Residue replacements in an antibody Fv designed against a DUF952 domain-containing protein

The starting design was an antibody Fv modelled against a DUF952 domain-containing protein from Chloroflexota, resting mainly by its heavy-chain loops on a target strand and the loops nearby. All structures and effects on binding were computed rather than measured. Numbering is sequential along each chain.

Target: MEGSKGYTNMATIFHIAPKDKWKRSSSRGQYTEESLQSEGFIHCSTAEQVVDTANKHFKGQSGLVLLKIDTSDIVSVIAYEANRDSGETYPHIFGPINHDAIKEVIEFPASSDGTFSLPSTLET

Starting design: VH: QVQLKESGPGLVAPSQSLSITCTVSGFSLNIPFINWIRQPPGKGLEWLGMIVGFDVKRYNSALKSRLSITKDNSKSQVFLKMNSLQTDDTARYYCARQELINNILNGFAYWGQGTLVTVSA VL: DIQMTQTTSSLSASLGDRVTISCRASHDLKKKLNWYQQKPDGTLKLLIYYASNLESGVPSRFSGSGSGTDYSLTISNLEQEDVATYFCQQGFDSSATFGGGTKLEIK

Predicted starting complex, target first:
Amino acid sequence: MEGSKGYTNMATIFHIAPKDKWKRSSSRGQYTEESLQSEGFIHCSTAEQVVDTANKHFKGQSGLVLLKIDTSDIVSVIAYEANRDSGETYPHIFGPINHDAIKEVIEFPASSDGTFSLPSTLET
Amino acid sequence: QVQLKESGPGLVAPSQSLSITCTVSGFSLNIPFINWIRQPPGKGLEWLGMIVGFDVKRYNSALKSRLSITKDNSKSQVFLKMNSLQTDDTARYYCARQELINNILNGFAYWGQGTLVTVSA
Amino acid sequence: DIQMTQTTSSLSASLGDRVTISCRASHDLKKKLNWYQQKPDGTLKLLIYYASNLESGVPSRFSGSGSGTDYSLTISNLEQEDVATYFCQQGFDSSATFGGGTKLEIK
Repeated sequence: MEGSKGYTNMATIFHIAPKDKWKRSSSRGQYTEESLQSEGFIHCSTAEQVVDTANKHFKGQSGLVLLKIDTSDIVSVIAYEANRDSGETYPHIFGPINHDAIKEVIEFPASSDGTFSLPSTLET
Repeated sequence: QVQLKESGPGLVAPSQSLSITCTVSGFSLNIPFINWIRQPPGKGLEWLGMIVGFDVKRYNSALKSRLSITKDNSKSQVFLKMNSLQTDDTARYYCARQELINNILNGFAYWGQGTLVTVSA
Repeated sequence: DIQMTQTTSSLSASLGDRVTISCRASHDLKKKLNWYQQKPDGTLKLLIYYASNLESGVPSRFSGSGSGTDYSLTISNLEQEDVATYFCQQGFDSSATFGGGTKLEIK
């Protein structure tokens, strides 16, 4: 058993995406975001982070899906980095997300008050 | 054996551009984070920016408008360009490989020897 | 931006001493703090990563400690080869900010 004991290693991560953008990516075999150009990475969340991220940045929005990503199948580099505003560490993908790594696309509707909760398929 | 070596112009006039090459050996540039750091004479270390993966880059926010980092994987080279040089850009410039341990960025474990660049009329 | 402070800019000690170099961050680094040694010729070497992990090939007389905003590098049984400047560096976010350095001299 090797490696550092002071960090979180997550096999599954999530990206909150507009459903239409996800659908348009199918012809290209990979998913990209404007953040690759403006920030240098695609924002992702662990299962424990995704609801808080949604309520902070996506409240009231419709037409969203969760892209469930298997980190072992992704081609682009993943690194866990601190969010400057909250100080919490989040997974960042430094490049496109190959469709082979996206194992499930989950509907992510807001409740009537505009807030989000964890989809029942992810409750374990 | 992992090695990095910087090569640069030595002397540059103010208002001109700086170009420095980091030549690497013993590893592929496809995955590692390559960083640029400088040190003015008698002063501390200042991070300039990094490049990783296909073409993902980040820069020191105070210097962002003057910096460009690129690479050529086939030549095992990373390039730093800095525009609009002034005398306070005189420094030793280093390239370094940042380690990624279990998807967590860690320290700069491998450094080049650095190359001195003097900005003077 | 995260600020890194090493309040002691230079330190003088005797061979065999135990010395401690301090580093303070403006933000909780979650132990994502690294230490480097810069020899007088300008050569840089990673000593400690993730606050307390000793890099391969670094003598065991070096150790790191701390959490939150306060971190320390300790050199036990000081040797002549330890004459250098020591820098802390935050690895918490992608900006890689360094402390100002602490120059260690013998005598």

Heavy-chain Phe33, Met50, Val52, Val56 and Arg58 surrounded target Phe94, and Arg58 also formed a salt bridge with target Glu81. In CDR-H3, heavy-chain Leu100, Asn103 and Leu105 lay along the target strand from Ile78 to Glu81, while light-chain Phe92 met it at Ala82. Each mutant was compared with the best design so far, termed the reference.

The first mutant carried heavy-chain p.Phe33Ile + p.Arg58Phe. Phe33 had rested against target Val77 and Phe94, and Arg58 had contacted target Phe41, Glu81 and Phe94. The mutant's affinity was estimated to be far lower than that of the reference. It could not be placed reliably on the target, so its contacts were unknown. Loss of the ring, the salt bridge or both may have been responsible.

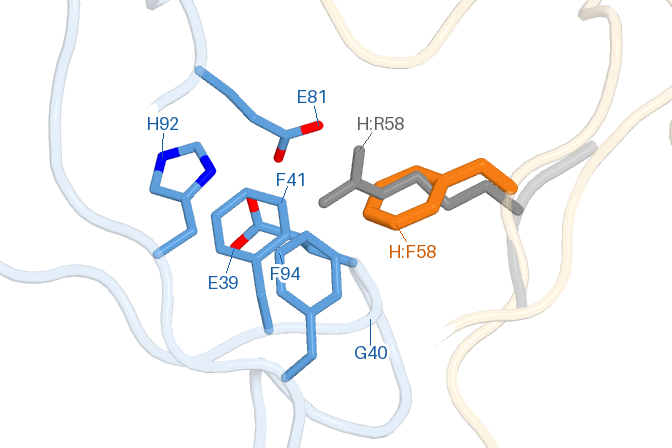
Heavy-chain p.Arg58Phe is overlaid on the earlier pose, with the old side chain gray, the new one orange and target residues including Phe41, Glu81 and Phe94 blue. These views use one predicted model apiece and draw its polar contacts as dashes; the text goes by what most predictions agree on, which may be fewer bonds.

Heavy-chain p.Phe33Pro + p.Leu105Lys replaced the same ring along with a leucine that had touched target Ala79 and Glu81. In the model, the pair appeared to leave the Fv much worse at binding. Again no dependable pose emerged. Proline constrains the backbone and lysine is costly to bury, so either could have disrupted the site.

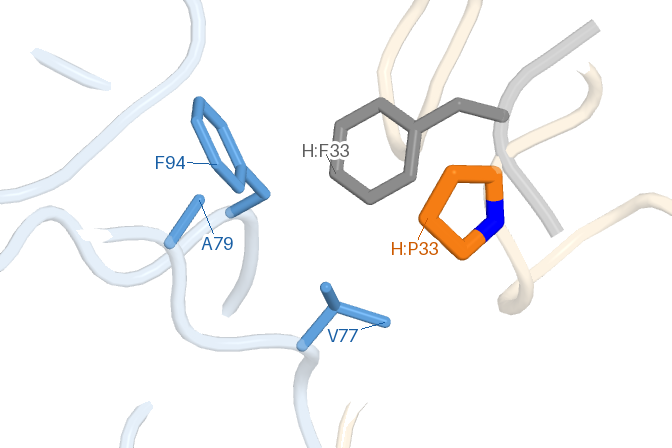
Heavy-chain p.Phe33Pro is shown with target Val77, Ala79 and Phe94.

Light-chain p.Lys32Tyr + p.Phe92Met came next. Lys32 had only grazed target Thr89, while Phe92 had lain against target Ala82 and Gly87, with a backbone hydrogen bond to Ala82. Relative to the reference, this mutant was predicted to bind better, and it was carried forward. Tyr32 took over the packing against Ala82 and Gly87 and hydrogen-bonded to the Gly87 backbone, while Met92 reached target Arg84. Among other shifts, heavy-chain Leu105 gained a backbone bond with target Tyr80, and heavy-chain Asn103 lost its bond to target Ile78. Broader coverage by the light chain may have helped, although neither replacement was tested alone.

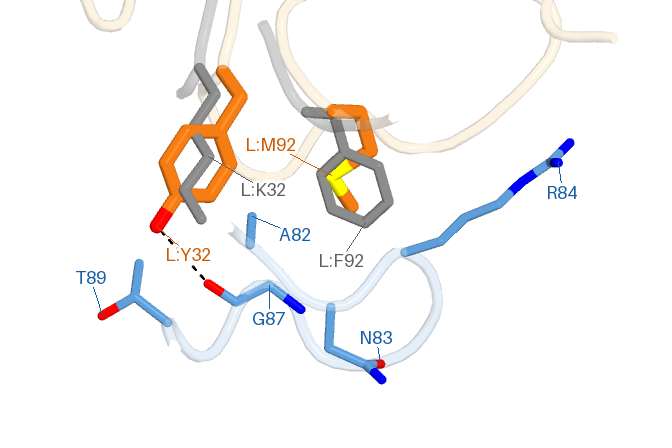
Light-chain p.Lys32Tyr + p.Phe92Met is shown with target Ala82, Arg84, Gly87 and Thr89, the earlier binder overlaid on the new pose.

Heavy-chain p.Ile31Asn altered a CDR-H1 residue in marginal contact with target Val77. Its computed effect was improved target engagement, and the mutant became the reference. Asn31 sat more firmly against Val77. A polar amide may have suited this apparently peripheral position better than a branched hydrocarbon.

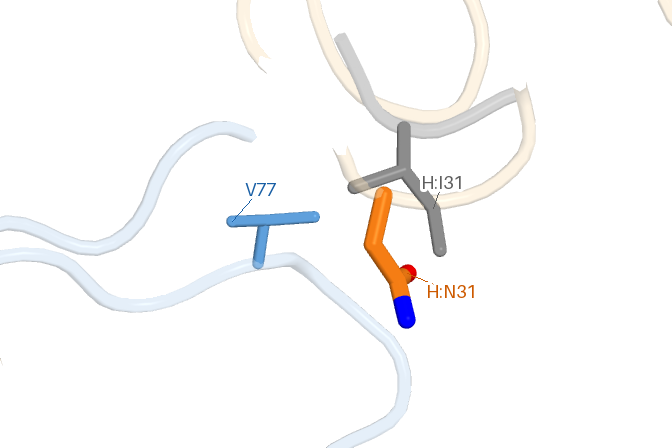
Heavy-chain p.Ile31Asn is shown with target Val77.

Heavy-chain p.Asn102Leu + light-chain p.Tyr49Leu involved the target's N-terminal segment. The Asn102 backbone had hydrogen-bonded to target Gly6 and Thr8, and Tyr49, a framework residue, had leaned on target Gly3 and Lys5. For this pair, predicted binding deteriorated. Leu102 merely brushed target Tyr7, and Leu49 made no lasting contact, suggesting a looser hold on the segment.

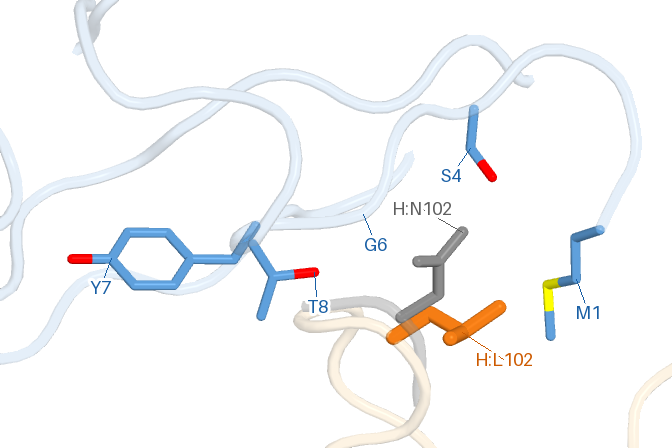
Heavy-chain p.Asn102Leu is shown with target Gly6, Tyr7 and Thr8.

Heavy-chain p.Asn102Met changed only the residue bonded to target Gly6 and Thr8. Assessed against the target, it gave a predicted loss in affinity. Met102 touched target Glu2 and Tyr7, but both hydrogen bonds were gone. Since leucine had also lost them, asparagine may have supported a loop shape that presented its backbone to the target.

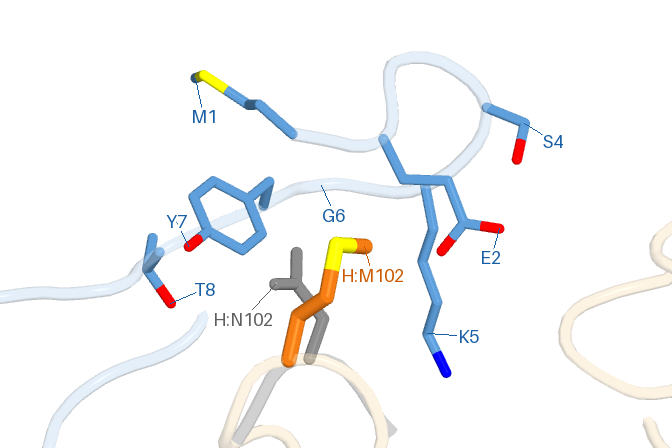
Heavy-chain p.Asn102Met is shown with target Glu2, Gly6, Tyr7 and Thr8.

Light-chain p.His27Arg + p.Tyr49Ser replaced a histidine hydrogen-bonded to target Arg84 and the tyrosine beside target Gly3 and Lys5. Affinity was estimated to be close to that of the reference, which was retained. Arg27 bonded to the Arg84 backbone and formed a salt bridge with target Asp85, but also came near the positive charge of Arg84. Ser49 made no stable contact. Repulsion and lost packing may have offset the new salt bridge.

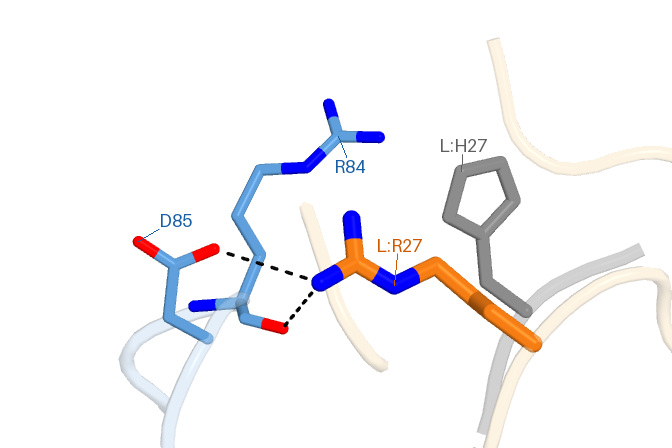
Light-chain p.His27Arg is shown with target Arg84 and Asp85.

Heavy-chain p.Lys57Thr affected a CDR-H2 residue that had scarcely reached target Gly40. In the model, it appeared to leave the Fv better at binding, and it was kept. Thr57 made the same faint contact, so the contacts did not explain the gain. An indirect effect on the shape of CDR-H2 was possible.

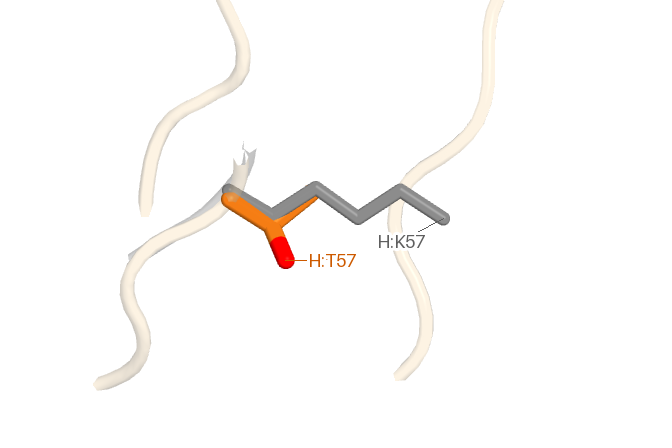
Heavy-chain p.Lys57Thr is shown, with no target residue near enough to be drawn.

Light-chain p.Lys30His + p.Asp93Ser removed two charges. Lys30 had lain against target Ser86 and Gly87, and Asp93 had formed a salt bridge with target Arg84. Relative to the reference, the mutant was expected to bind better, and both replacements were adopted. His30 kept the packing and added hydrogen bonds to the backbone of target Asp85 and Ser86, whereas Ser93 had no persistent partner. Light-chain Met92 gained contact with target Ala82, and light-chain Tyr32 released Gly87. The new bonds to this loop may have outweighed the salt bridge, although the two replacements were not separated.

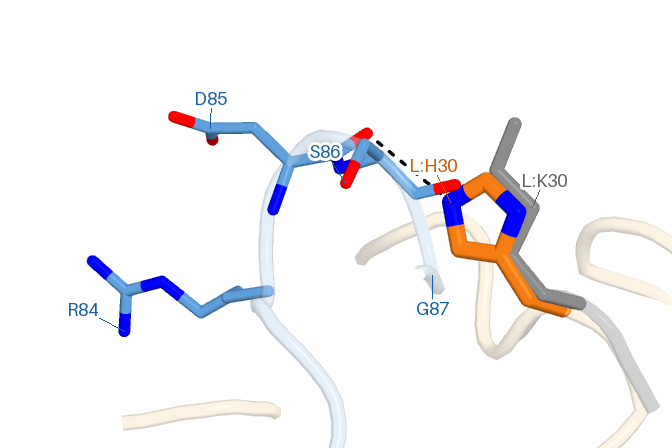
Light-chain p.Lys30His is shown with target Arg84, Asp85, Ser86 and Gly87.

Heavy-chain p.Phe33Asp replaced the ring that by then touched target Val77, Ala79 and Phe94. Its computed effect was sharply reduced target engagement. Asp33 made no sustained contact, and the Fv took a different pose. A short, charged side chain was presumably unable to cover this nonpolar patch. Together with the earlier mutants containing isoleucine and proline, this suggested a preference for a large hydrophobic ring.

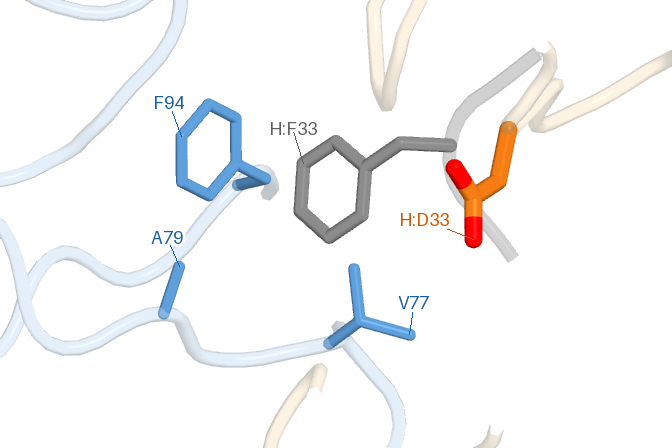
Heavy-chain p.Phe33Asp is shown with target Val77, Ala79 and Phe94.

In heavy-chain p.Phe27Ile + light-chain p.Asp28Glu, Phe27 had made no regular target contact and Asp28 had only skimmed target Arg84. For this pair, modelled binding deteriorated. Neither new residue engaged the target, and the pose changed. The contacts offered little explanation, though Phe27 may have supported CDR-H1 from within.

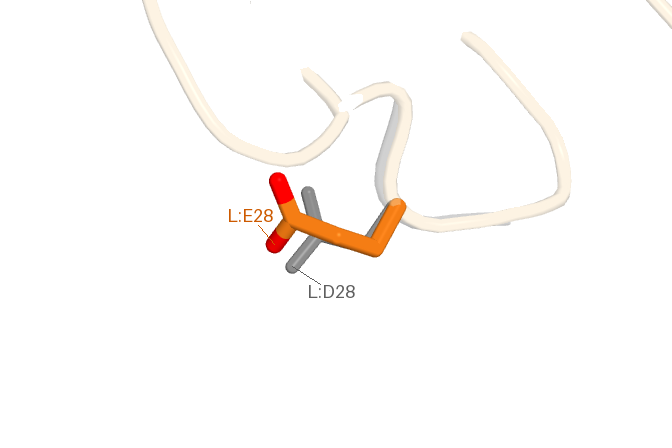
Light-chain p.Asp28Glu is shown with the earlier binder overlaid on the new pose and no target residue near enough to be drawn.

Another mutant combined heavy-chain p.Asn103Gln + p.Ala109Gly with light-chain p.Lys31Asn + p.Ser95Ala. Only Asn103 had consistently touched the target, through packing and a backbone hydrogen bond with Tyr80. Assessed against the target, the mutant showed essentially no change in predicted affinity and was set aside. Gln103 preserved both interactions and also reached target Asn9, while the other positions stayed out of contact, consistent with a largely unaltered interface.

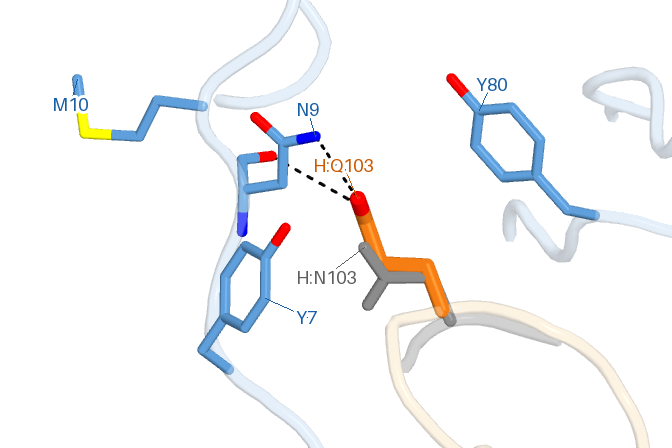
Heavy-chain p.Asn103Gln is shown with target Tyr7, Asn9, Met10 and Tyr80.

Heavy-chain p.Phe54Leu + p.Val56Ala + p.Asn103Gln was then combined with light-chain p.Tyr32Phe. Phe54 had contacted target Val75; Val56, target Gly40 and Phe94; Asn103, target Tyr80; and Tyr32, target Ala82. Affinity was estimated to be higher than that of the reference, and all four replacements were carried forward. Leu54 only grazed target Val75 and Ser76, Ala56 retained Phe94, Gln103 held Tyr80 as before, and Phe32 added target Thr89. Heavy-chain Arg58 lost its packing against target Phe41 and Phe94 but kept its salt bridge. Smaller CDR-H2 side chains may have let the Fv settle more comfortably, but no single replacement could be credited.

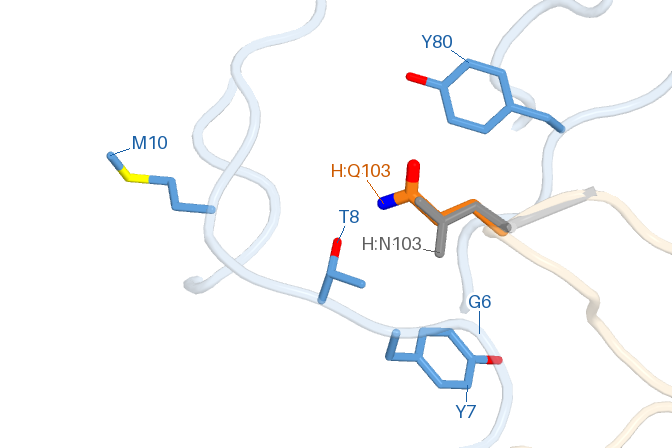
Heavy-chain p.Asn103Gln is shown with target Gly6, Tyr7, Thr8, Met10 and Tyr80.

Heavy-chain p.Gly53Asn + p.Leu100Glu replaced a glycine lightly touching target Val77 and a leucine resting on target Ala79. In the model, the pair appeared to leave the Fv far worse at binding. In an altered pose, Asn53 lay against target Phe94 and bonded to its backbone, and Glu100 met Val77. Crowding at the former glycine or a charge beside the nonpolar patch could have displaced the Fv.

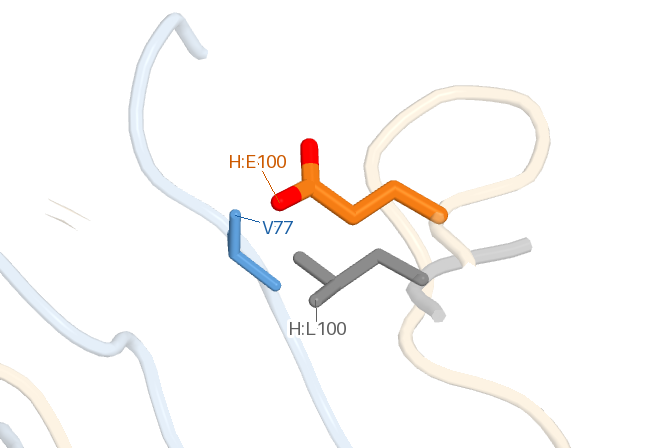
Heavy-chain p.Leu100Glu is shown with target Val77, the earlier binder overlaid on the new pose.

In heavy-chain p.Arg58Ile + p.Leu105Ala, both original residues had engaged target Glu81, Arg58 by a salt bridge and Leu105 by packing. Leu105 had also shared a backbone bond with target Tyr80. Relative to the reference, the mutant was predicted to bind worse. Ile58 touched target Gly40 and Phe94, Ala105 kept only the backbone bond, and heavy-chain Asn31 lost its packing against target Val77. New contacts elsewhere, including a hydrogen bond from light-chain Ser94 to Glu81, apparently did not make up for those lost.

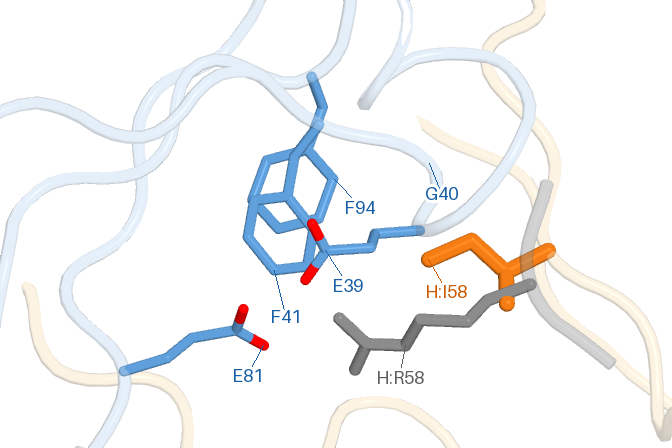
Heavy-chain p.Arg58Ile is shown with target Gly40, Phe41, Glu81 and Phe94.

The best design overall carried heavy-chain p.Ile31Asn + p.Phe54Leu + p.Val56Ala + p.Lys57Thr + p.Asn103Gln and light-chain p.Lys30His + p.Lys32Phe + p.Phe92Met + p.Asp93Ser. It was predicted to bind far better than the starting design, and its interface was modelled with confidence.

Final design: VH: QVQLKESGPGLVAPSQSLSITCTVSGFSLNNPFINWIRQPPGKGLEWLGMIVGLDATRYNSALKSRLSITKDNSKSQVFLKMNSLQTDDTARYYCARQELINQILNGFAYWGQGTLVTVSA VL: DIQMTQTTSSLSASLGDRVTISCRASHDLHKFLNWYQQKPDGTLKLLIYYASNLESGVPSRFSGSGSGTDYSLTISNLEQEDVATYFCQQGMSSSATFGGGTKLEIK

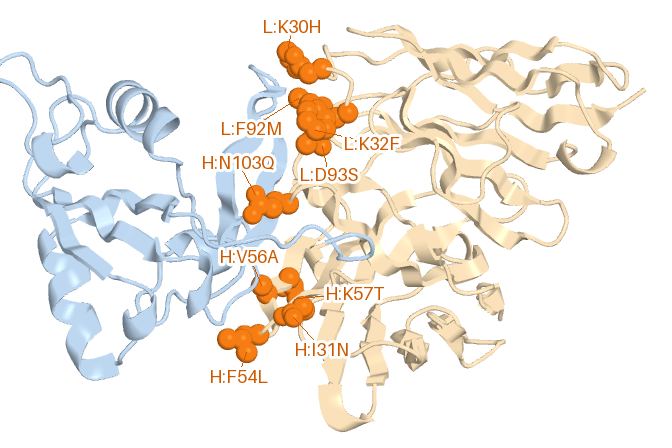
The final complex is shown with the target pale blue, the binder pale orange and side chains differing from the start as orange spheres.

The predictions favored a hydrophobic cover over target Val77, Ala79 and Phe94, with an aromatic ring at heavy-chain 33 supported by heavy-chain Met50, Val52 and Leu100. Along the strand, they favored backbone bonds from heavy-chain 103 and 105 to target Tyr80, with heavy-chain Arg58 and Leu105 supplying charge and packing at target Glu81. In the preferred light chain, His27 and His30 hydrogen-bonded to the target loop from Arg84 to Ser86, while nonpolar Phe32 and Met92 flanked target Ala82. Single replacements supported asparagine at heavy-chain 31 and 102 and threonine at heavy-chain 57, whereas smaller residues at heavy-chain 54 and 56 were favored only as part of a group. The predictions argued most directly against aspartate at heavy-chain 33 and a hydrophobic residue at heavy-chain 102. Less certainly, because the evidence came from paired replacements, they disfavored charges at heavy-chain 100 and 105, loss of the Glu81 salt bridge, and changes to heavy-chain Phe27 or Gly53.